The target is a hemerythrin domain-containing protein from Betaproteobacteria.

Target sequence: MKRCPELQDLSREHHTALALVVRLKRAAASGDEAQVEAACRRTCEVFAGELLPHFHVEERDLLPALEAAGASAVVARTLLEHRALQRLVRELELPDPDVLLRFAELMSAHVRFEERELFEVAEDLLGREALARLLGHPGH

Starting nanobody, numbered sequentially along the chain: QLQLVESGGGLVQAGGSLRLSCTASGSAGNMGWFRQGPGKEREFVAVILGSDDSTYYVDSVKGRFTISRDNAKNTLYLQMNSLKSEDTAVYYCAAIDAEDKDQFYWGKGTRVTVSS

Every structure and every effect on binding described here is a computed prediction, not a measurement.

Trial 1 makes the substitution Phe104Val in the starting nanobody, which is the template until a variant outranks it. Phe104 lies against the target's Leu80, Arg83, Ala84 and Arg87, and its backbone hydrogen-bonds to Arg87. The variant ranks far lower. It has no reliable placement on the target, so its contacts cannot be read, but valine is probably too short to cover the surface under the ring.

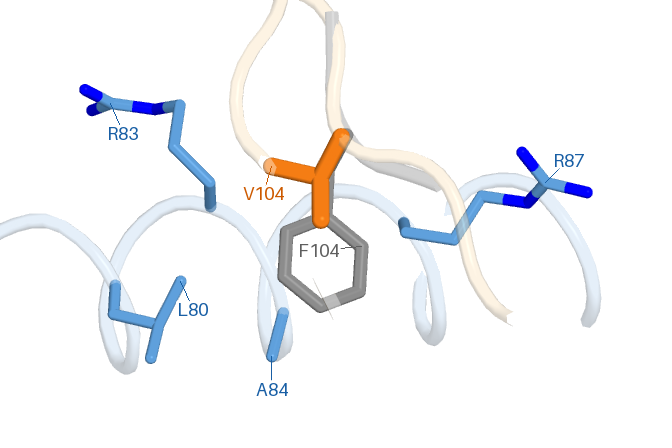
Phe104Val laid onto the template's pose, with the old side chain gray, the new one orange, and target Leu80, Arg83, Ala84 and Arg87 blue. Only one of the repeated predictions is pictured each time, with dashes for its possible hydrogen bonds; the text counts only contacts that most of the models share.

Trial 2, Ile96Asp, replaces a side chain that rests on the target's Leu79, Leu80 and Arg83. This is predicted to impair binding severely. Again no dependable pose emerges. A likely reason is that a carboxylate pressed against leucines gives up water and gets no hydrogen bonds from them in return.

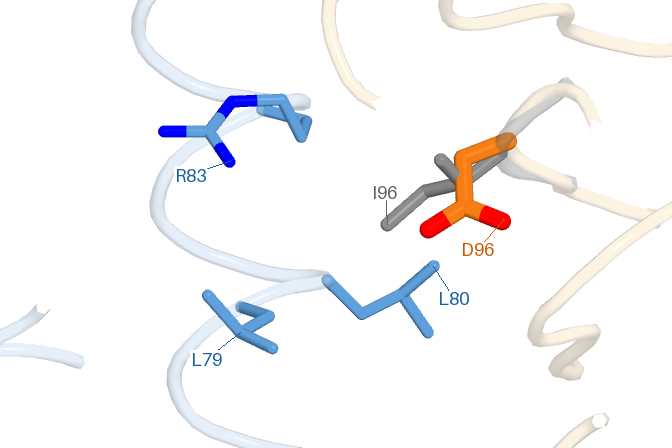
Ile96Asp laid onto the template's pose, beside target Leu79, Leu80 and Arg83.

Trial 3 combines Asn30Thr, Lys101Ser and Phe104Leu. Asn30 grazes the target's Ala76 and Leu79, Lys101 grazes its Arg83, and Phe104 covers the patch from Leu80 to Arg87. The combination ranks far below the template and cannot be placed with confidence. Given trial 1, the missing ring is the natural suspect, though no substitution is isolated here.

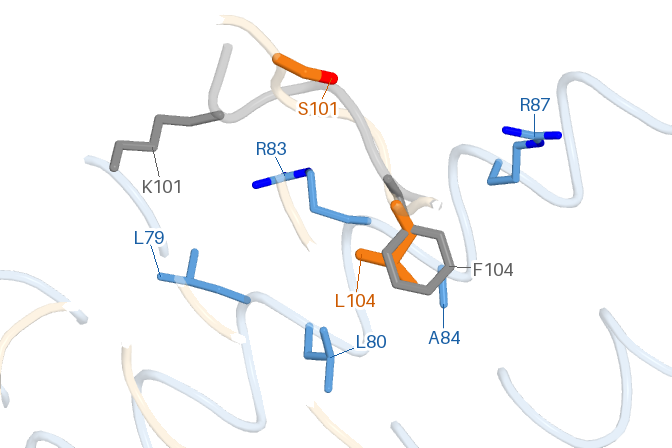
Phe104Leu and Lys101Ser laid onto the template's pose, with target Leu79, Leu80, Arg83, Ala84 and Arg87.

Trial 4 joins Asn30Thr and Phe104Leu with Asp102Gly, removing an aspartate that only brushes the target's Arg83 and Arg90. Predicted binding is greatly impaired, and the pose is again uncertain. The substitutions shared with trial 3 offer the simplest explanation: leucine, in particular, is hydrophobic but lacks phenylalanine's broad, flat face.

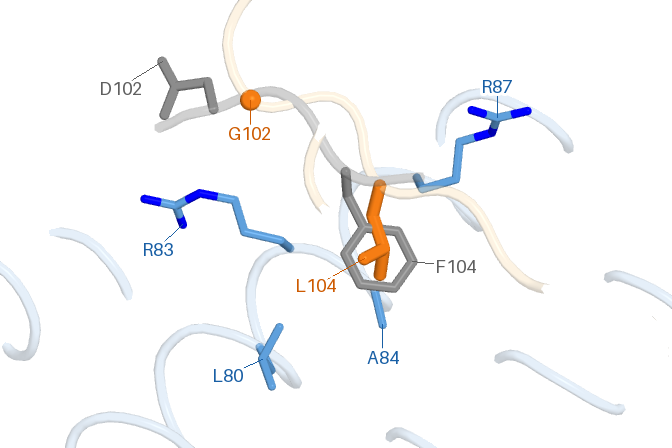
Phe104Leu and Asp102Gly, with target Leu80, Arg83, Ala84 and Arg87.

Trial 5 makes Leu49Ser, where the leucine sits against the target's Ser72 and Ala76. The variant ranks far higher and becomes the template. Ser49 keeps the Ser72 contact. Elsewhere the binder's Asn30 settles on target Ala76, while its Ser51 and Asp52 gain hydrogen bonds to target Glu67 and Ser72, respectively; its Phe44 loses contact with target Leu80. The smaller side chain plausibly lets the surrounding loops approach the target, so a substitution can act largely through its neighbors.

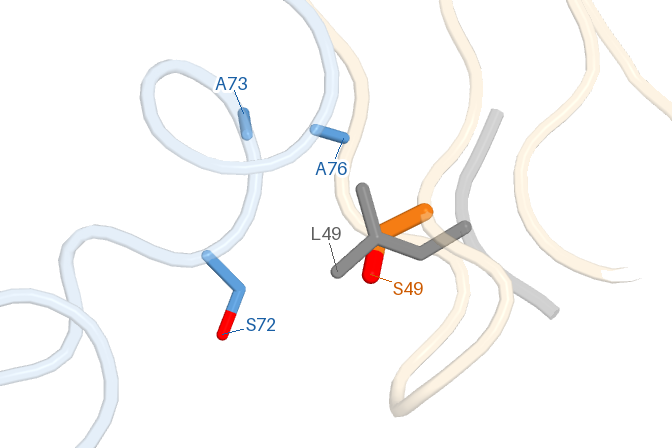
Leu49Ser, with target Ser72, Ala73 and Ala76.

Trial 6, Tyr105Val, changes a residue in glancing contact with the target's Arg87. The ranking is essentially unchanged, and the template stays. Valine touches Arg87 just as lightly, suggesting that this ring, unlike its neighbor at 104, contributes little to the interface.

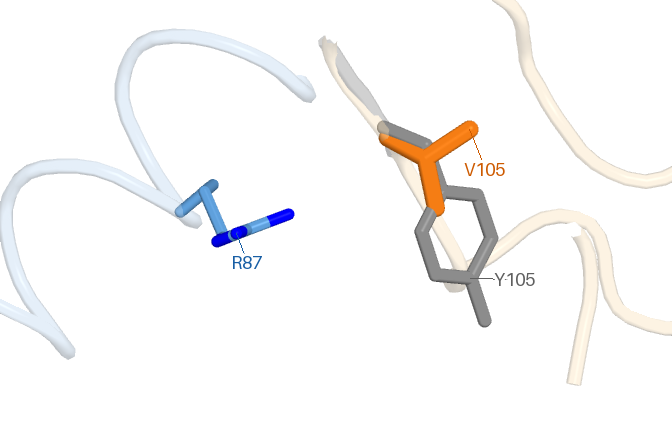
Tyr105Val beside target Arg87.

Trial 7 puts Ile96Lys at the position contacting the target's Leu79, Leu80 and Arg83. It is predicted to impair binding sharply. Lysine retains only Arg83, and the binder's Arg42 also stops resting on target Arg102. Both charges have now fared poorly at 96, which suggests that the leucines need a nonpolar partner. Repulsion from Arg83 may add to lysine's cost.

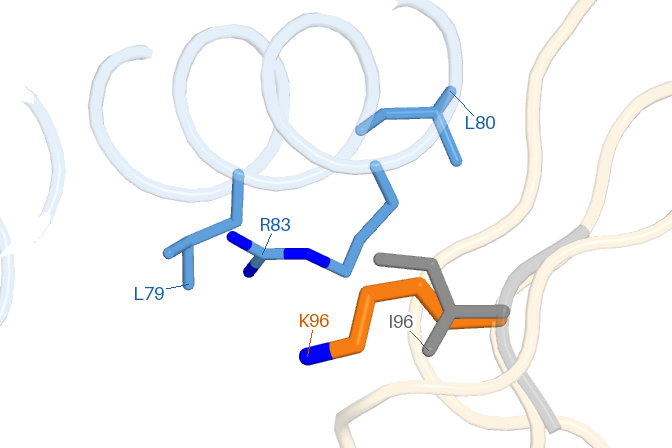
Ile96Lys, with target Leu79, Leu80 and Arg83.

Trial 8 tries Ile96Tyr against the same target residues. This variant ranks about level with the template and is not kept. Tyrosine preserves the contacts with Leu79, Leu80 and Arg83. The binder's Ser54 trades its hydrogen bond to the backbone of target Ala73 for packing against Ser72 and Ala73, while its Ser49 leaves Ser72. Position 96 seems to tolerate extra bulk if the side chain is uncharged and offers nonpolar surface.

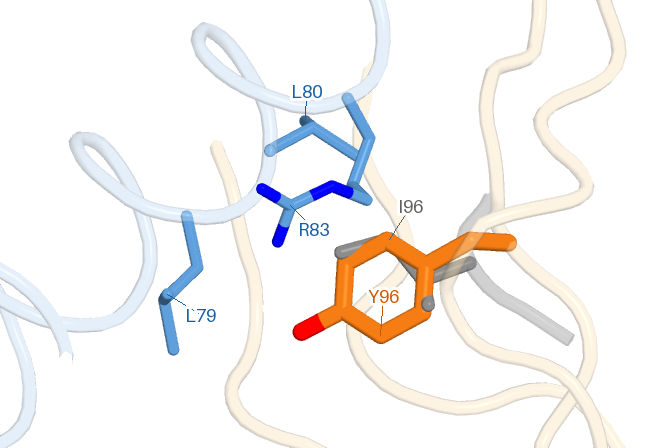
Ile96Tyr, with target Leu79, Leu80 and Arg83.

Trial 9, Ser54Arg, replaces the serine that hydrogen-bonds to the backbone of target Ala73. Predicted binding hardly moves, so the template stands. Arginine bonds to the backbone of target Gly70 instead, and one polar contact apparently compensates for the other.

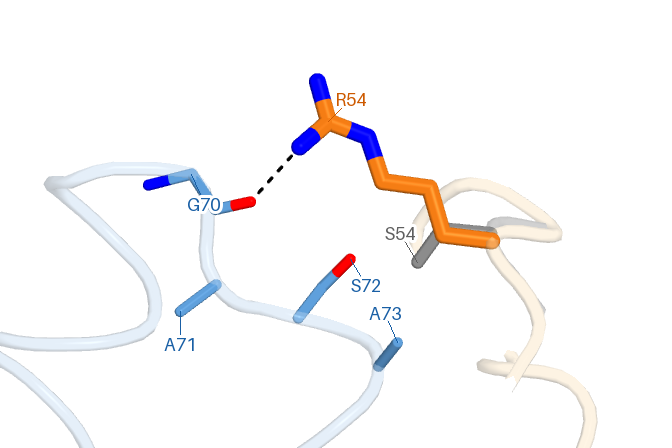
Ser54Arg, with target Gly70, Ala71, Ser72 and Ala73.

Trial 10 makes Val47Leu, where valine nestles against the target's Ala76, Arg77 and Leu80. The two designs rank alike, and valine stays. Leucine holds Ala76 and Arg77 but not Leu80, and the binder's Ser49 loses its contact with target Ser72. The larger hydrophobic side chain seems to be accommodated without fitting any more closely.

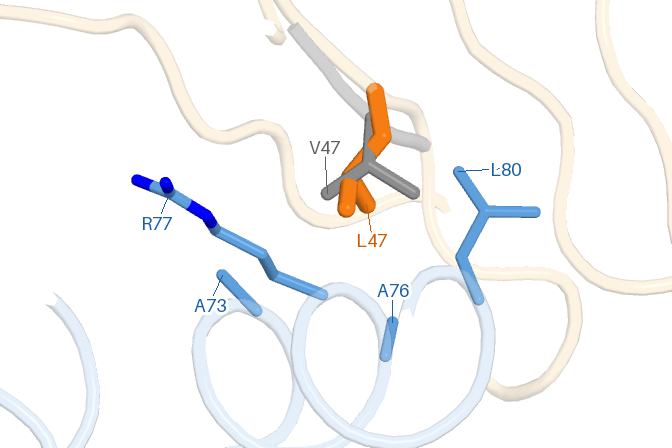
Val47Leu, with target Ala73, Ala76, Arg77 and Leu80.

Trial 11, Asp102Thr, alters a residue that skims the target's Arg83 and Arg90. No appreciable change in binding is predicted, and the template is retained. Threonine just reaches Arg83. The aspartate's charge therefore seems to matter little in this template, despite the arginines nearby.

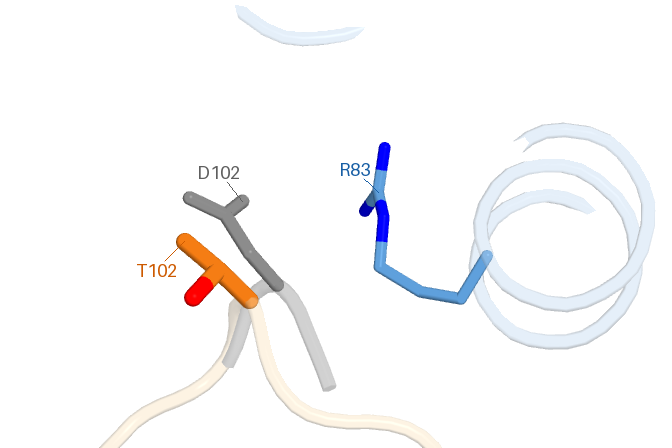
Asp102Thr beside target Arg83.

Trial 12 brings together Ser51Gly, Asp52Glu and Phe104Pro. Ser51 and Asp52 hydrogen-bond to the target's Glu67 and Ser72, and Phe104 lies across its Leu80, Arg83, Ala84 and Arg87. The result ranks far lower. Gly51 has no lasting contact, while Glu52 keeps the Ser72 bond. Pro104 touches only the arginines and loses the backbone hydrogen bond, and among other shifts the binder's Phe34 moves from target Leu80 to Glu81. Uncovering Leu80 is a plausible cause, but it cannot be separated from the changes at 51 and 52.

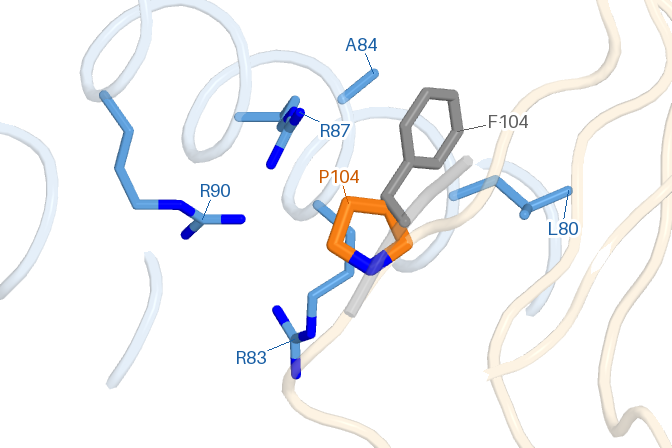
Phe104Pro, with target Leu80, Arg83, Ala84, Arg87 and Arg90.

Trial 13 makes Ser49Thr, Ser54Leu and Lys101Val. Ser49 touches target Ser72, Ser54 bonds to the backbone of target Ala73, and Lys101 brushes target Arg83. Together they are predicted to impair binding greatly. Thr49 and Leu54 make only faint contact, although Val101 gains a backbone hydrogen bond to Arg83. The contacts that the binder's Asn30, Ser51 and Asp52 gained in trial 5 all disappear. This fits the idea that extra bulk at 49 holds the loops away, though the other substitutions may contribute.

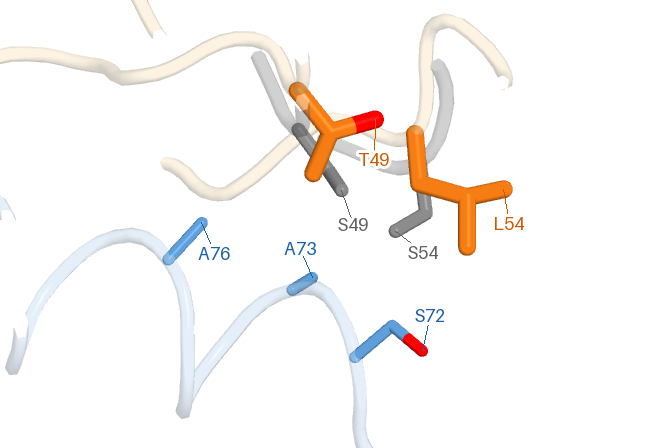
Ser49Thr and Ser54Leu, with target Ser72, Ala73 and Ala76.

Trial 14 combines Thr55Tyr, Phe104Tyr and Tyr105Phe. Thr55 and Tyr105 lightly touch the target's Ala73 and Arg87, respectively, and Phe104 occupies its usual patch. The variant ranks lower, though less drastically than the earlier ones altered at 104. Tyr104 keeps the phenylalanine's contacts, Tyr55 still grazes Ala73, and Phe105 has no steady partner. The binder's Arg42 loses its packing with target Arg102. These contacts do not clearly explain the drop or single out a substitution.

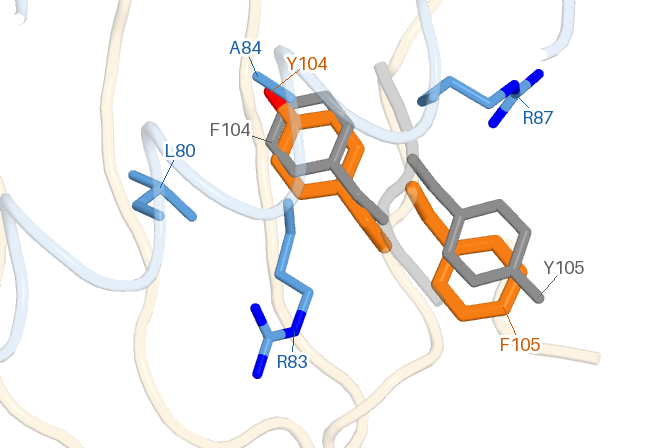
Phe104Tyr and Tyr105Phe, with target Leu80, Arg83, Ala84 and Arg87.

Trial 15 introduces Asn30His, Lys101Ser and Gln103Ser. Asn30 rests on target Ala76, while Lys101 and Gln103 just reach target Arg83 and Arg90. The ranking stays about where it was, and nothing is carried forward. His30 spans Ala76 and Leu79. Target Arg83 gains a hydrogen bond with the backbone of Ser101, a light touch from Ser103 and a salt bridge with the binder's Asp102. Added contacts need not improve predicted binding, perhaps because exposed polar groups are nearly as well served by water.

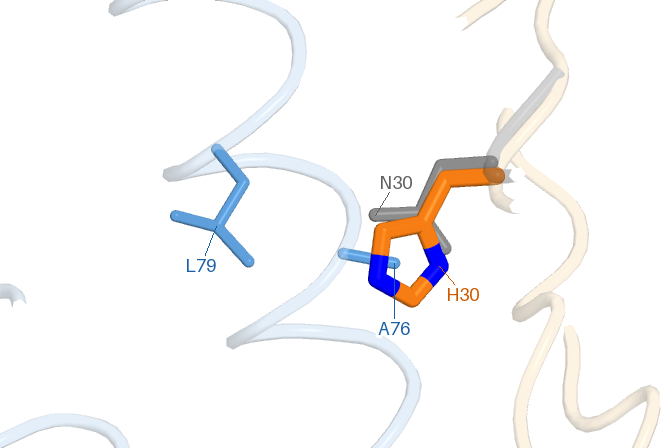
Asn30His, with target Ala76 and Leu79.

Trial 16, Ala95Leu, enlarges a residue at the fringe of target Leu80. Predicted binding is much the same, and the template remains. Leucine makes equally slight contact, so its extra carbons probably do not point into the interface.

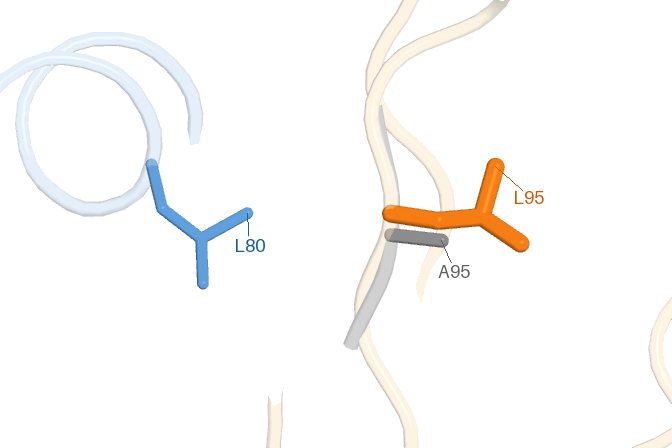
Ala95Leu beside target Leu80.

Trial 17 makes Asp52His, Glu99Ser and Gln103Ser. Asp52 hydrogen-bonds to target Ser72, Glu99 has no stable contact, and Gln103 brushes target Arg90. The set is predicted to improve binding, and this variant becomes the template. His52 bonds to target Glu67 in place of the binder's Ser51, Ser99 remains unengaged, and Ser103 grazes target Arg83. The binder's Phe44 regains target Leu80 and its Ser54 meets target Ser72, while its Asn30 and Ser49 lose their packing. Histidine may suit the acidic Glu67 better than aspartate does, but the gain belongs to the substitutions as a group.

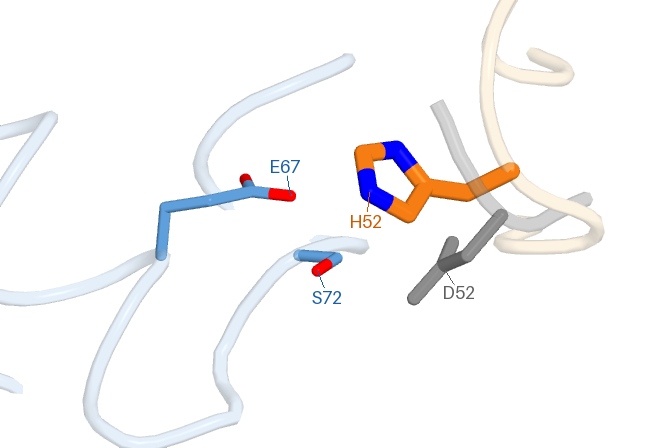
Asp52His, with target Glu67 and Ser72.

Trial 18 combines Gly32Asn, Tyr56Pro and Phe104Ser. Gly32 skims target Leu80, and Phe104 covers the patch from Leu80 to Arg87. Tyr56 lies against the target's Ala73, Val74, Arg77, Phe113 and Glu117, hydrogen-bonding to Arg77 and Glu117. The variant ranks far lower. Its modelled pose is different: Asn32 grazes target Ala48 and Gly49, Pro56 meets target Leu52, Pro53 and His56, and Ser104 bonds to target Arg42 and Glu45. Removing both aromatic side chains probably leaves too little to hold the original site.

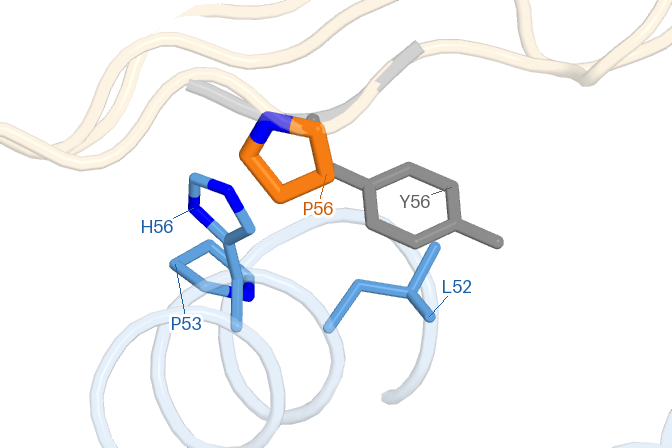
Tyr56Pro, with the old binder laid onto the new pose beside target Leu52, Pro53 and His56.

The best design overall comes from trial 17. It carries Leu49Ser, Asp52His, Glu99Ser and Gln103Ser, ranks far above the starting nanobody, and has a confidently predicted interface.

Final sequence: QLQLVESGGGLVQAGGSLRLSCTASGSAGNMGWFRQGPGKEREFVAVISGSHDSTYYVDSVKGRFTISRDNAKNTLYLQMNSLKSEDTAVYYCAAIDASDKDSFYWGKGTRVTVSS

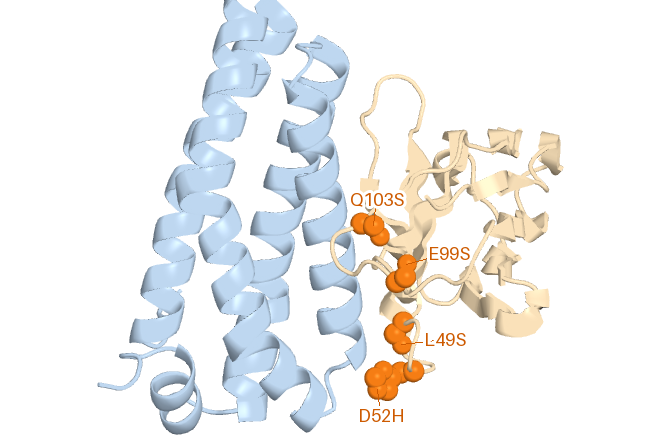
The whole final complex, with the target pale blue, the binder pale orange, and side chains that differ from the start as orange spheres.

The predictions favor a binder that covers the helical surface around target Leu80 with nonpolar side chains. Phenylalanine is preferred at binder position 104, and isoleucine or tyrosine serves at 96. The binder's Phe34, Phe44 and Val47 complete this patch, with leucine tolerated at 47. Beside it, the binder's Tyr56 supplies both packing and hydrogen bonds to target Arg77 and Glu117, and its Glu41 forms a salt bridge with target Arg102. The case for positions 34, 41, 44 and 56 rests mainly on modelled contacts, since none is varied alone.

Near target Glu67 and Ser72, the predictions favor a small serine at binder position 49 and hydrogen-bonding side chains in the adjoining loop, such as His52. Single substitutions at 54, 95, 102 and 105 make little difference. What the predictions advise avoiding is a charge at 96, the loss of the aromatic ring at 104, and a bulkier side chain at 49.